Scientist: The target is a protease inhibitor I42 family protein from Ruficoccus, or possibly one domain of it: MIALVFAGCQCGESSGGSGSLSDGQTLGMASNGETFQMRVGDTFSVSLPSNPSTGYSWQLDDSYKPVLTMPGGAQSQTFSAGTTAIVGAPGIATWTFKAAKAGETKLRLEYARAWEKDTPPTEVFEITVNVTE

The starting design is a helical minibinder: SNLNKKELIQKLRDVYEELRREHPLEKDSEKHLKDVFKAIIDAVKDGDLDDVARNMNTATQMVEYLGMEDDRFEELVEEVMDYVENN

The two are predicted to dock like this:
């Protein structure tokens, strides 16, 4: 009885799912479209599946600056292919960010070939991060 | 590392040919490896350092995913990134 009446209330699982990012937390694809709160000095990571054998990789938009930084620069991005990558199995790409400045920013990654500039990305990961002192 | 533009382009070509010879690939993967190395070389020629870095990063992921890493490729990555930082 209650389940049938609640069809509308399950809409509460909409994109309004915001929450606090714990220091050192790793986000995955399920966090796409969400909004997070964090404090200056905290870190988090994003890990996304990637199959670069097709030339596709995640392209990081610069709009996260200066609210977030990548504390190792280029070294804050890693890729793990696993033990076998011969046929279609995805690897994992990971980025580590630090909240450097209070403010709100979007963090956007686009799955594309970097050299095909006129082609839309085939996948987008985007979150909103609100950083407080 | 202190490679100039011409030396870097030649190193990119040499490493690409070594990888292709030593690591047989299926046709589609071979095409994509060729395309990304060409994109890096073209970006170096054009002085587009951001594109050099982006495409070198893609190439590094591709080489790792395909199990093709060796010391020569890792040396190339360092030389490309040094070039980007110093130009």
């Amino acid at each position: 009885m209650i389940a049938l009446v609640f069809a509308g209330c399950q809409c509460g699982e909409s994109s309004g799912g915001s929450g606090s990012l714990s220091d050192g937390q790793t986000l995955g694809m399920a966090s796409n479209g969400e909004t997070f709160q964090m404090r200056v000095g905290d870190t988090f990571s994003v890990s996304l599946p990637s199959n670069p054998s097709t030339g596709y990789s995640w392209q990081l938009d610069d709009s996260y600056k200066p609210v977030l930084t990548m504390p190792g620069g280029a070294q804050s991005q890693t890729f793990s292919a696993g033990t076998t990558a011969i046929v279609g199995a995805p690897g994992i790409a990971t980025w580590t960010f630090k909240a450097a400045k209070a403010g709100e920013t979007k963090l956007r990654l686009e799955y594309a070939r970097a050299w095909e500039k006129d082609t839309p990305p085939t996948e987008v990961f985007e979150i909103t991060v609100n950083v407080t002192e | 590392s202190n490679l100039n533009k011409k030396e870097l382009i030649q190193k990119l070509r040499d490493v690409y040919e070594e990888l292709r010879r030593e690591h047989p690939l299926e046709k589609d993967s071979e095409k994509h490896l060729k395309d990304v190395f060409k994109a890096i070389i073209d970006a170096v020629k054009d002085g587009d350092l951001d594109d050099v870095a982006r495409n070198m990063n893609t190439a590094t992921q591709m080489v790792e995913y395909l199990g093709m890493e060796d010391d020569r490729f890792e040396e190339l990555v360092e030389e490309v990134m040094d070039y980007v930082e110093n130009n």

Where do they meet?

Colleague: The binder's second helix lies against target Thr54 and Trp115. Its third covers the target loop from Asn51 to Ser53 and nearby Phe79, with binder Thr58 hydrogen-bonding to target Ser57 and binder Asp51 forming a salt bridge with target Lys117. All structures and binding changes here are computed predictions, not observations.

Scientist: Each candidate is compared with the best design so far, the reference. What does the binder substitution Y65Q do?

Colleague: Tyr65, in the third helix, rests against target Asn51, Pro52, Ser53, Phe79 and Ala81 and hydrogen-bonds to the Ala89 backbone. With glutamine, predicted binding is reduced. The model cannot place the binder reliably, perhaps because a flexible amide covers that patch less well than a ring.

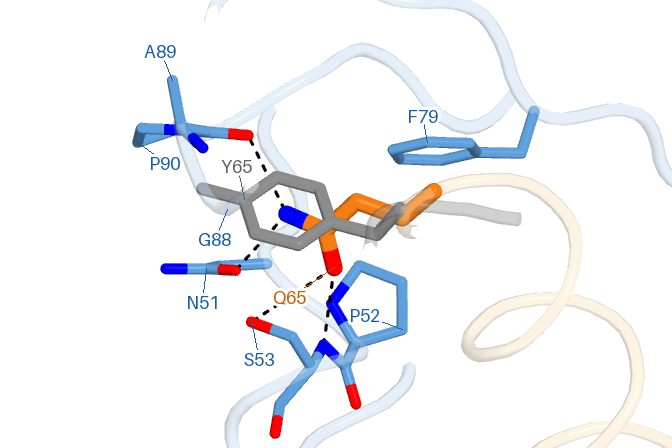
Binder Y65Q near target Pro52, Phe79 and Ala89, with the old side chain gray, the new orange and target residues blue. These views use one predicted model apiece and draw its polar contacts as dashes; a bond that most other predictions lack is treated as absent in the text.

Scientist: And V36L, in the second helix?

Colleague: Val36 touches target Trp115. The candidate scores below the reference, and its placement is uncertain. Leucine is also hydrophobic, so its extra length may be the difficulty.

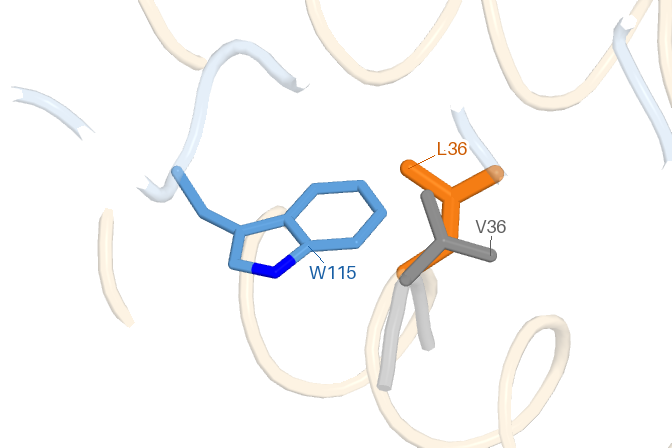
Binder V36L beside target Trp115.

Scientist: What about S29A, in the same helix?

Colleague: Ser29 just grazes target Ser53. Predicted binding is essentially unchanged, so the reference stays. Alanine makes the same faint contact, suggesting the hydroxyl contributes little.

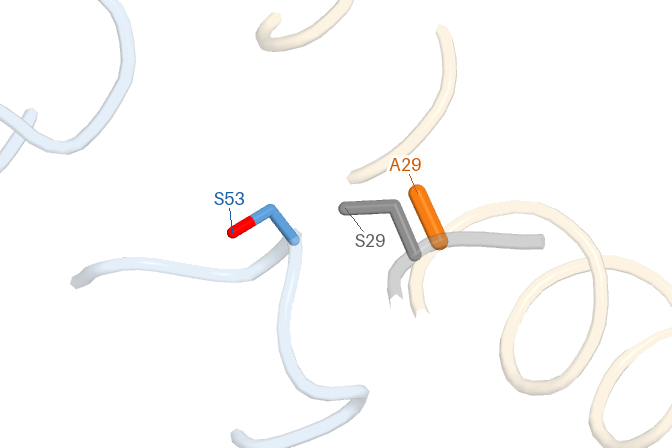
Binder S29A beside target Ser53.

Scientist: Suppose S29N is combined with Y65Q?

Colleague: That alters the light touch on target Ser53 and the ring against Pro52 and Phe79. The pair comes out far behind in the prediction, with no dependable pose. The drop exceeds that of Y65Q alone, so asparagine may add a cost.

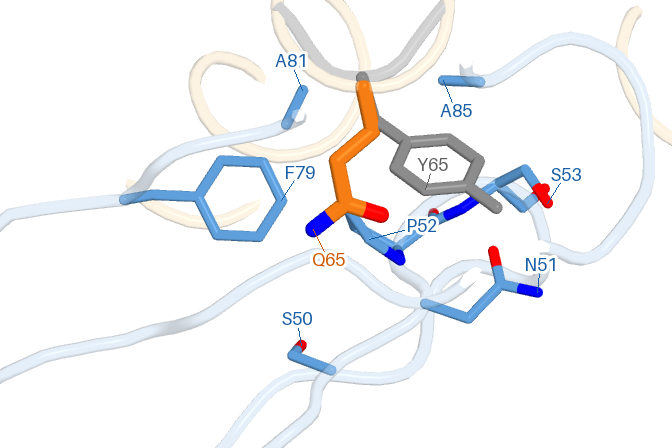
Binder Y65Q near target Pro52, Ser53 and Phe79, with the variant laid onto the earlier design's pose.

Scientist: How do N55W and Q61V fare together?

Colleague: In the third helix, Asn55 brushes target Ala114 and Trp115, while Gln61 lies against Pro52 and Phe79. The combination is computed to be strongly unfavorable, and its binding geometry is unresolved. Tryptophan might crowd the interface, and valine is short and poorly suited to helices, but their effects cannot be separated.

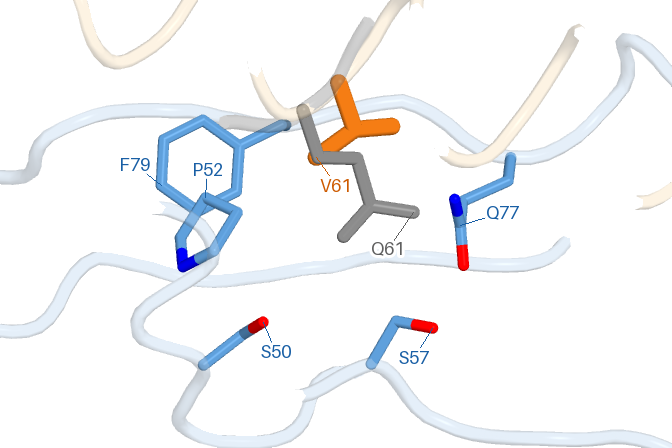
Binder Q61V near target Pro52, Gln77 and Phe79.

Scientist: What happens with S29E and E64A?

Colleague: Ser29 skims target Ser53, and Glu64, in the third helix, leans on Phe79. Predicted binding is improved, and this becomes the reference, carrying both substitutions forward. The new residues touch the same partners, so contacts don't explain the gain. Removing a charge beside an aromatic ring could help, as could better helix formation, but neither substitution can be credited alone.

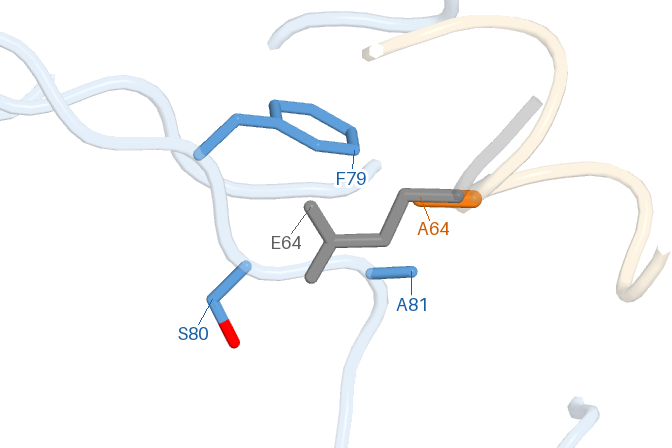
Binder E64A near target Phe79, Ser80 and Ala81.

Scientist: From there, what does L66P do?

Colleague: Leu66, in the third helix, contacts target Ser53. The candidate scores far below the reference. Proline makes no lasting target contact, and neighboring binder Tyr65 loses its packing against target Ala89. Lacking a backbone amide hydrogen, proline probably distorts the helix.

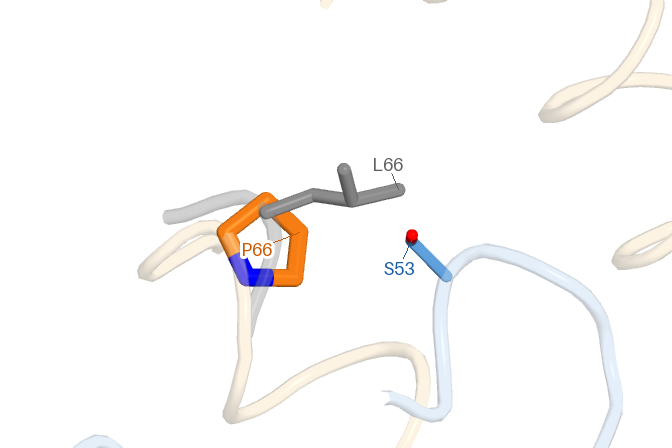
Binder L66P beside target Ser53.

Scientist: And H32A with E79D?

Colleague: His32, in the second helix, sits against target Thr54. The binder's Glu79, in the fourth, has no consistent target contact. Predicted binding is greatly reduced, and no trustworthy pose emerges. This pair cannot tell us which substitution matters.

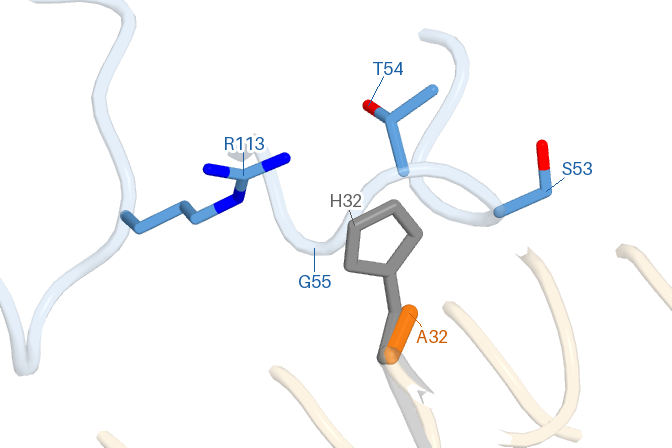
Binder H32A near target Thr54 and Arg113, with the variant laid onto the earlier design's pose.

Scientist: What about Y65F?

Colleague: In this reference, Tyr65 touches target Asn51, Pro52, Ser53, Phe79, Ala89 and Pro90, and hydrogen-bonds to the Ala89 backbone. The candidate scores about level, so tyrosine stays. Phenylalanine loses the bond and the Ala89 contact, keeps the rest, and reaches Ala81 and Gly91. The ring appears to matter more than its hydroxyl.

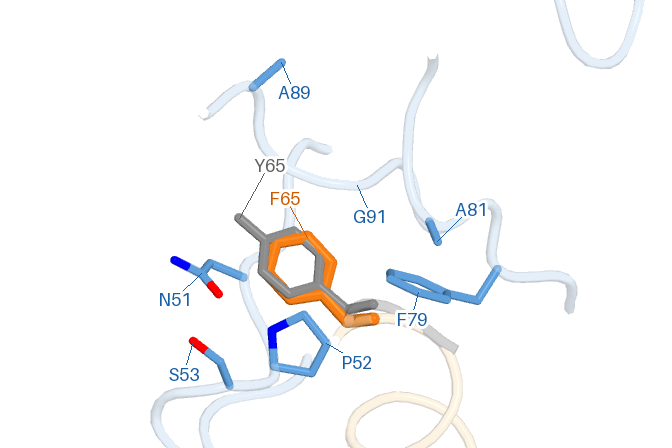
Binder Y65F among target Pro52, Phe79, Ala89 and Gly91.

Scientist: How about H32F and D35Y, both in the second helix?

Colleague: His32 meets target Thr54, and Asp35 meets Trp115. The pair is computed to be highly unfavorable. The new rings keep those partners, and Phe32 adds target Arg113. Binder Met62 gains target Gly55, while binder Tyr65 gains a hydrogen bond to Asn51 but loses packing on Ala89. These contacts don't explain the drop, though the combined bulk may strain the fit.

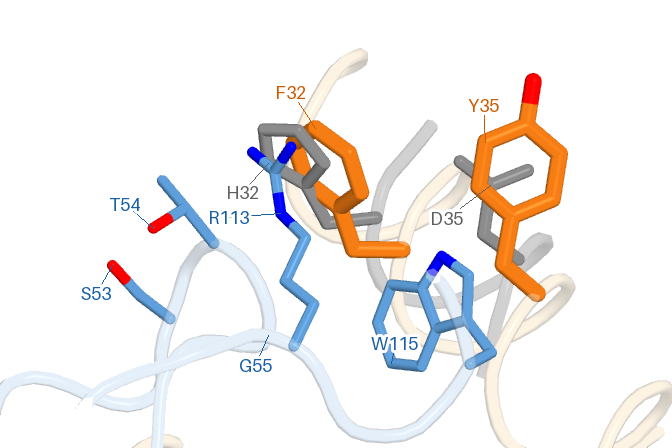
Binder H32F and D35Y near target Thr54, Arg113 and Trp115.

Scientist: And K11F with H32A?

Colleague: Lys11, in the first helix, makes no regular target contact, while His32 touches target Thr54. This candidate comes out well behind in the prediction and cannot be positioned with confidence. Swapping a charge for a hydrophobic ring could disturb the binder itself, but again the effects are entangled.

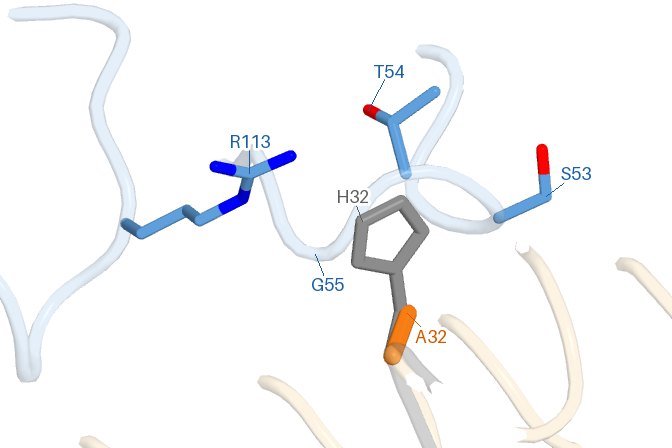
Binder H32A near target Ser53, Thr54 and Arg113, with the variant laid onto the earlier design's pose.

Scientist: What do A64S and Y65R give?

Colleague: Ala64 touches target Phe79, and Tyr65 spans the patch from Pro52 to Ala89. Predicted binding is sharply reduced, with no reliable arrangement. Losing the ring is a plausible cause, given Y65Q, although serine may contribute.

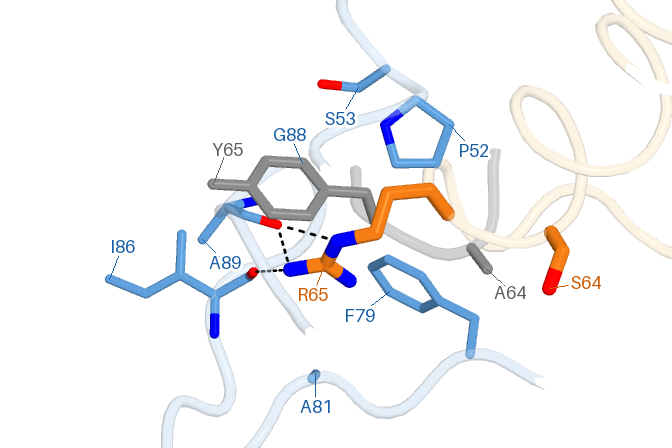
Binder A64S and Y65R near target Pro52, Phe79 and Ala89.

Scientist: Consider D35A with Q61L.

Colleague: Asp35 rests on target Trp115, and Gln61 on Pro52 and Phe79. The pair is computed to be roughly neutral and isn't kept. Ala35 retains Trp115, while Leu61 keeps Pro52 and trades Phe79 for Gln77. Binder His32 gains target Arg113 and Trp115, and binder Met62 gains Thr54. However, binder Ala64 loses Phe79, and Tyr65 loses packing on Ala89 and Pro90. The gains and losses may cancel.

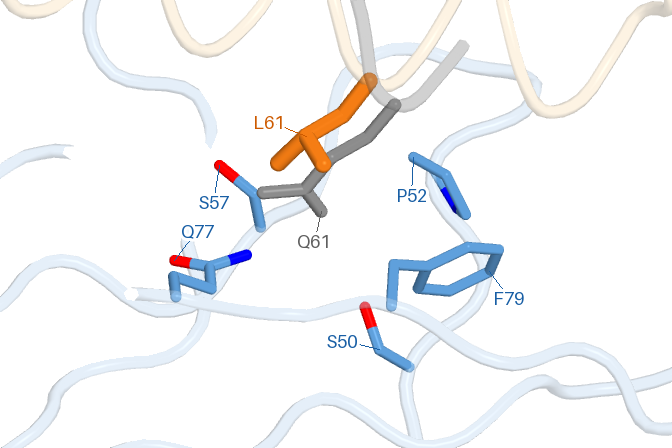
Binder Q61L near target Pro52, Gln77 and Phe79.

Scientist: And Q61T by itself?

Colleague: It replaces the glutamine lying across target Pro52 and Phe79, and it scores below the reference. The binder adopts a different pose, with Thr61 against target Pro52, Gly55 and Trp115. Like valine, threonine is short and branches near the backbone, so this position may prefer the reach of glutamine or leucine.

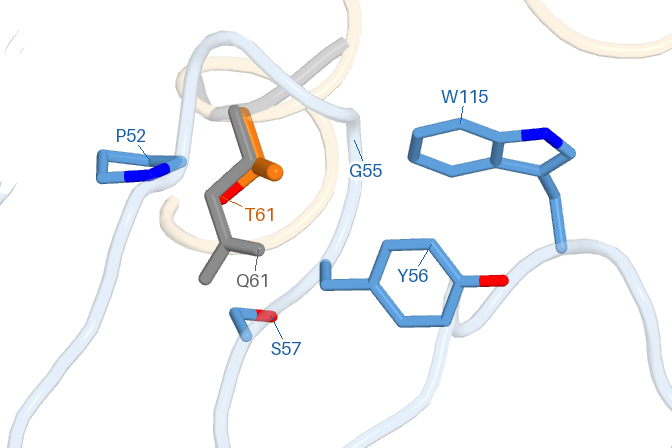
Binder Q61T near target Pro52, Gly55 and Trp115, with the old binder laid onto the new pose.

Scientist: What does L33F do?

Colleague: Leu33, in the second helix, has no persistent contact with the target. Predicted binding is about the same, and leucine stays. Phenylalanine doesn't engage the target either, which probably explains the indifference.

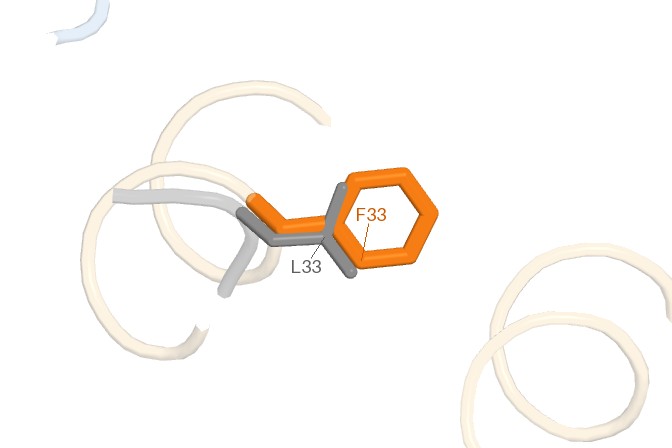
Binder L33F, with no target residue close enough to be drawn.

Scientist: How does A64F fare with L66Q?

Colleague: Ala64 adjoins target Phe79, and Leu66 adjoins Ser53. The candidate scores much below the reference, and its pose is doubtful. A ring might crowd Phe79, or glutamine might weaken the hydrophobic packing that leucine provides.

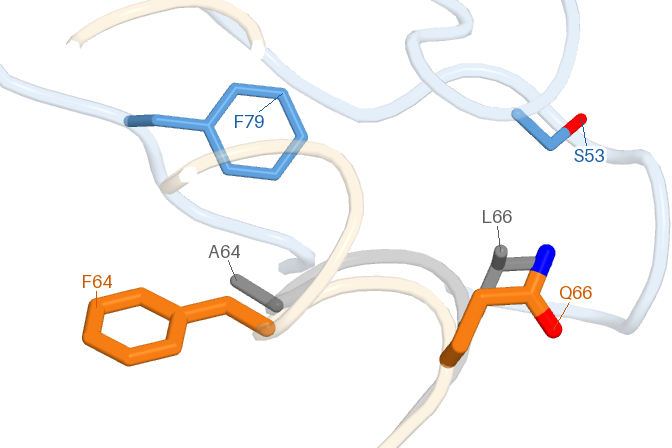
Binder A64F and L66Q near target Ser53 and Phe79.

Scientist: And H32A alone?

Colleague: It shortens the side chain lying against target Thr54. This comes out far ahead in the prediction and becomes the reference. Ala32 still touches Thr54. Binder Glu29 now packs against target Ser53, binder Met62 reaches Gly55, and binder Asn57 hydrogen-bonds to Gln77. The smaller residue probably lets the helices settle closer to the loop. This also suggests that E79D and K11F, at least in combination with it, account for the earlier predicted losses despite lying outside the interface.

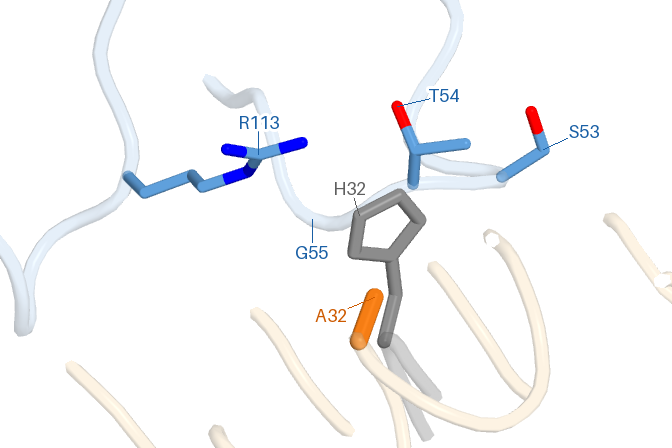
Binder H32A near target Ser53, Thr54, Gly55 and Arg113.

Scientist: Which design is best overall?

Colleague: That one, carrying S29E, H32A and E64A. It scores far above the start, with a confidently predicted interface. Its sequence is: SNLNKKELIQKLRDVYEELRREHPLEKDEEKALKDVFKAIIDAVKDGDLDDVARNMNTATQMVAYLGMEDDRFEELVEEVMDYVENN

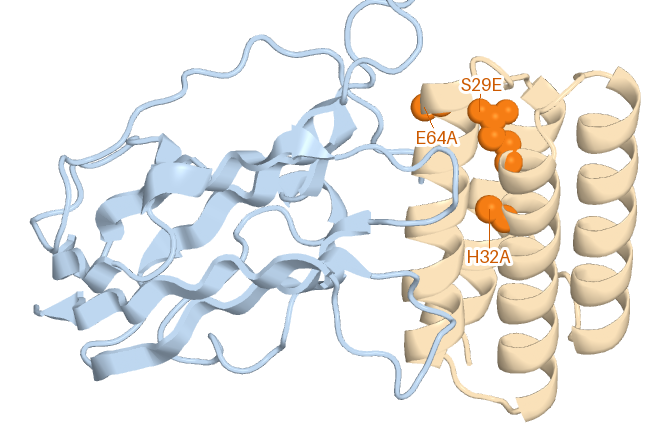
The final complex, with the target pale blue, the binder pale orange and side chains that differ from the start as orange spheres.

Scientist: So what does this target want from a binder?

Colleague: The predictions favor an aromatic ring, tyrosine or phenylalanine, at binder position 65, against target Pro52 and Phe79. They favor small alanine at 32, facing Thr54, and valine over leucine at 36, against Trp115. Position 61 seems to need some reach, as glutamine provides, and leucine is the best-supported choice at 66. Glu29 and Ala64 are favored as a pair.

The modelled interface also retains binder Met62 on the target's Pro52 and Gly55, hydrogen bonds from binder Asn57 and Thr58 to target Gln77 and Ser57, and the salt bridge from binder Asp51 to target Lys117, though none is probed by substitution.

The predictions argue against losing the ring at 65, proline at 66, threonine at 61, and paired aromatics at 32 and 35. They also urge caution at binder positions 11 and 79, where a substitution far from the contacts can apparently erase a gain at the interface.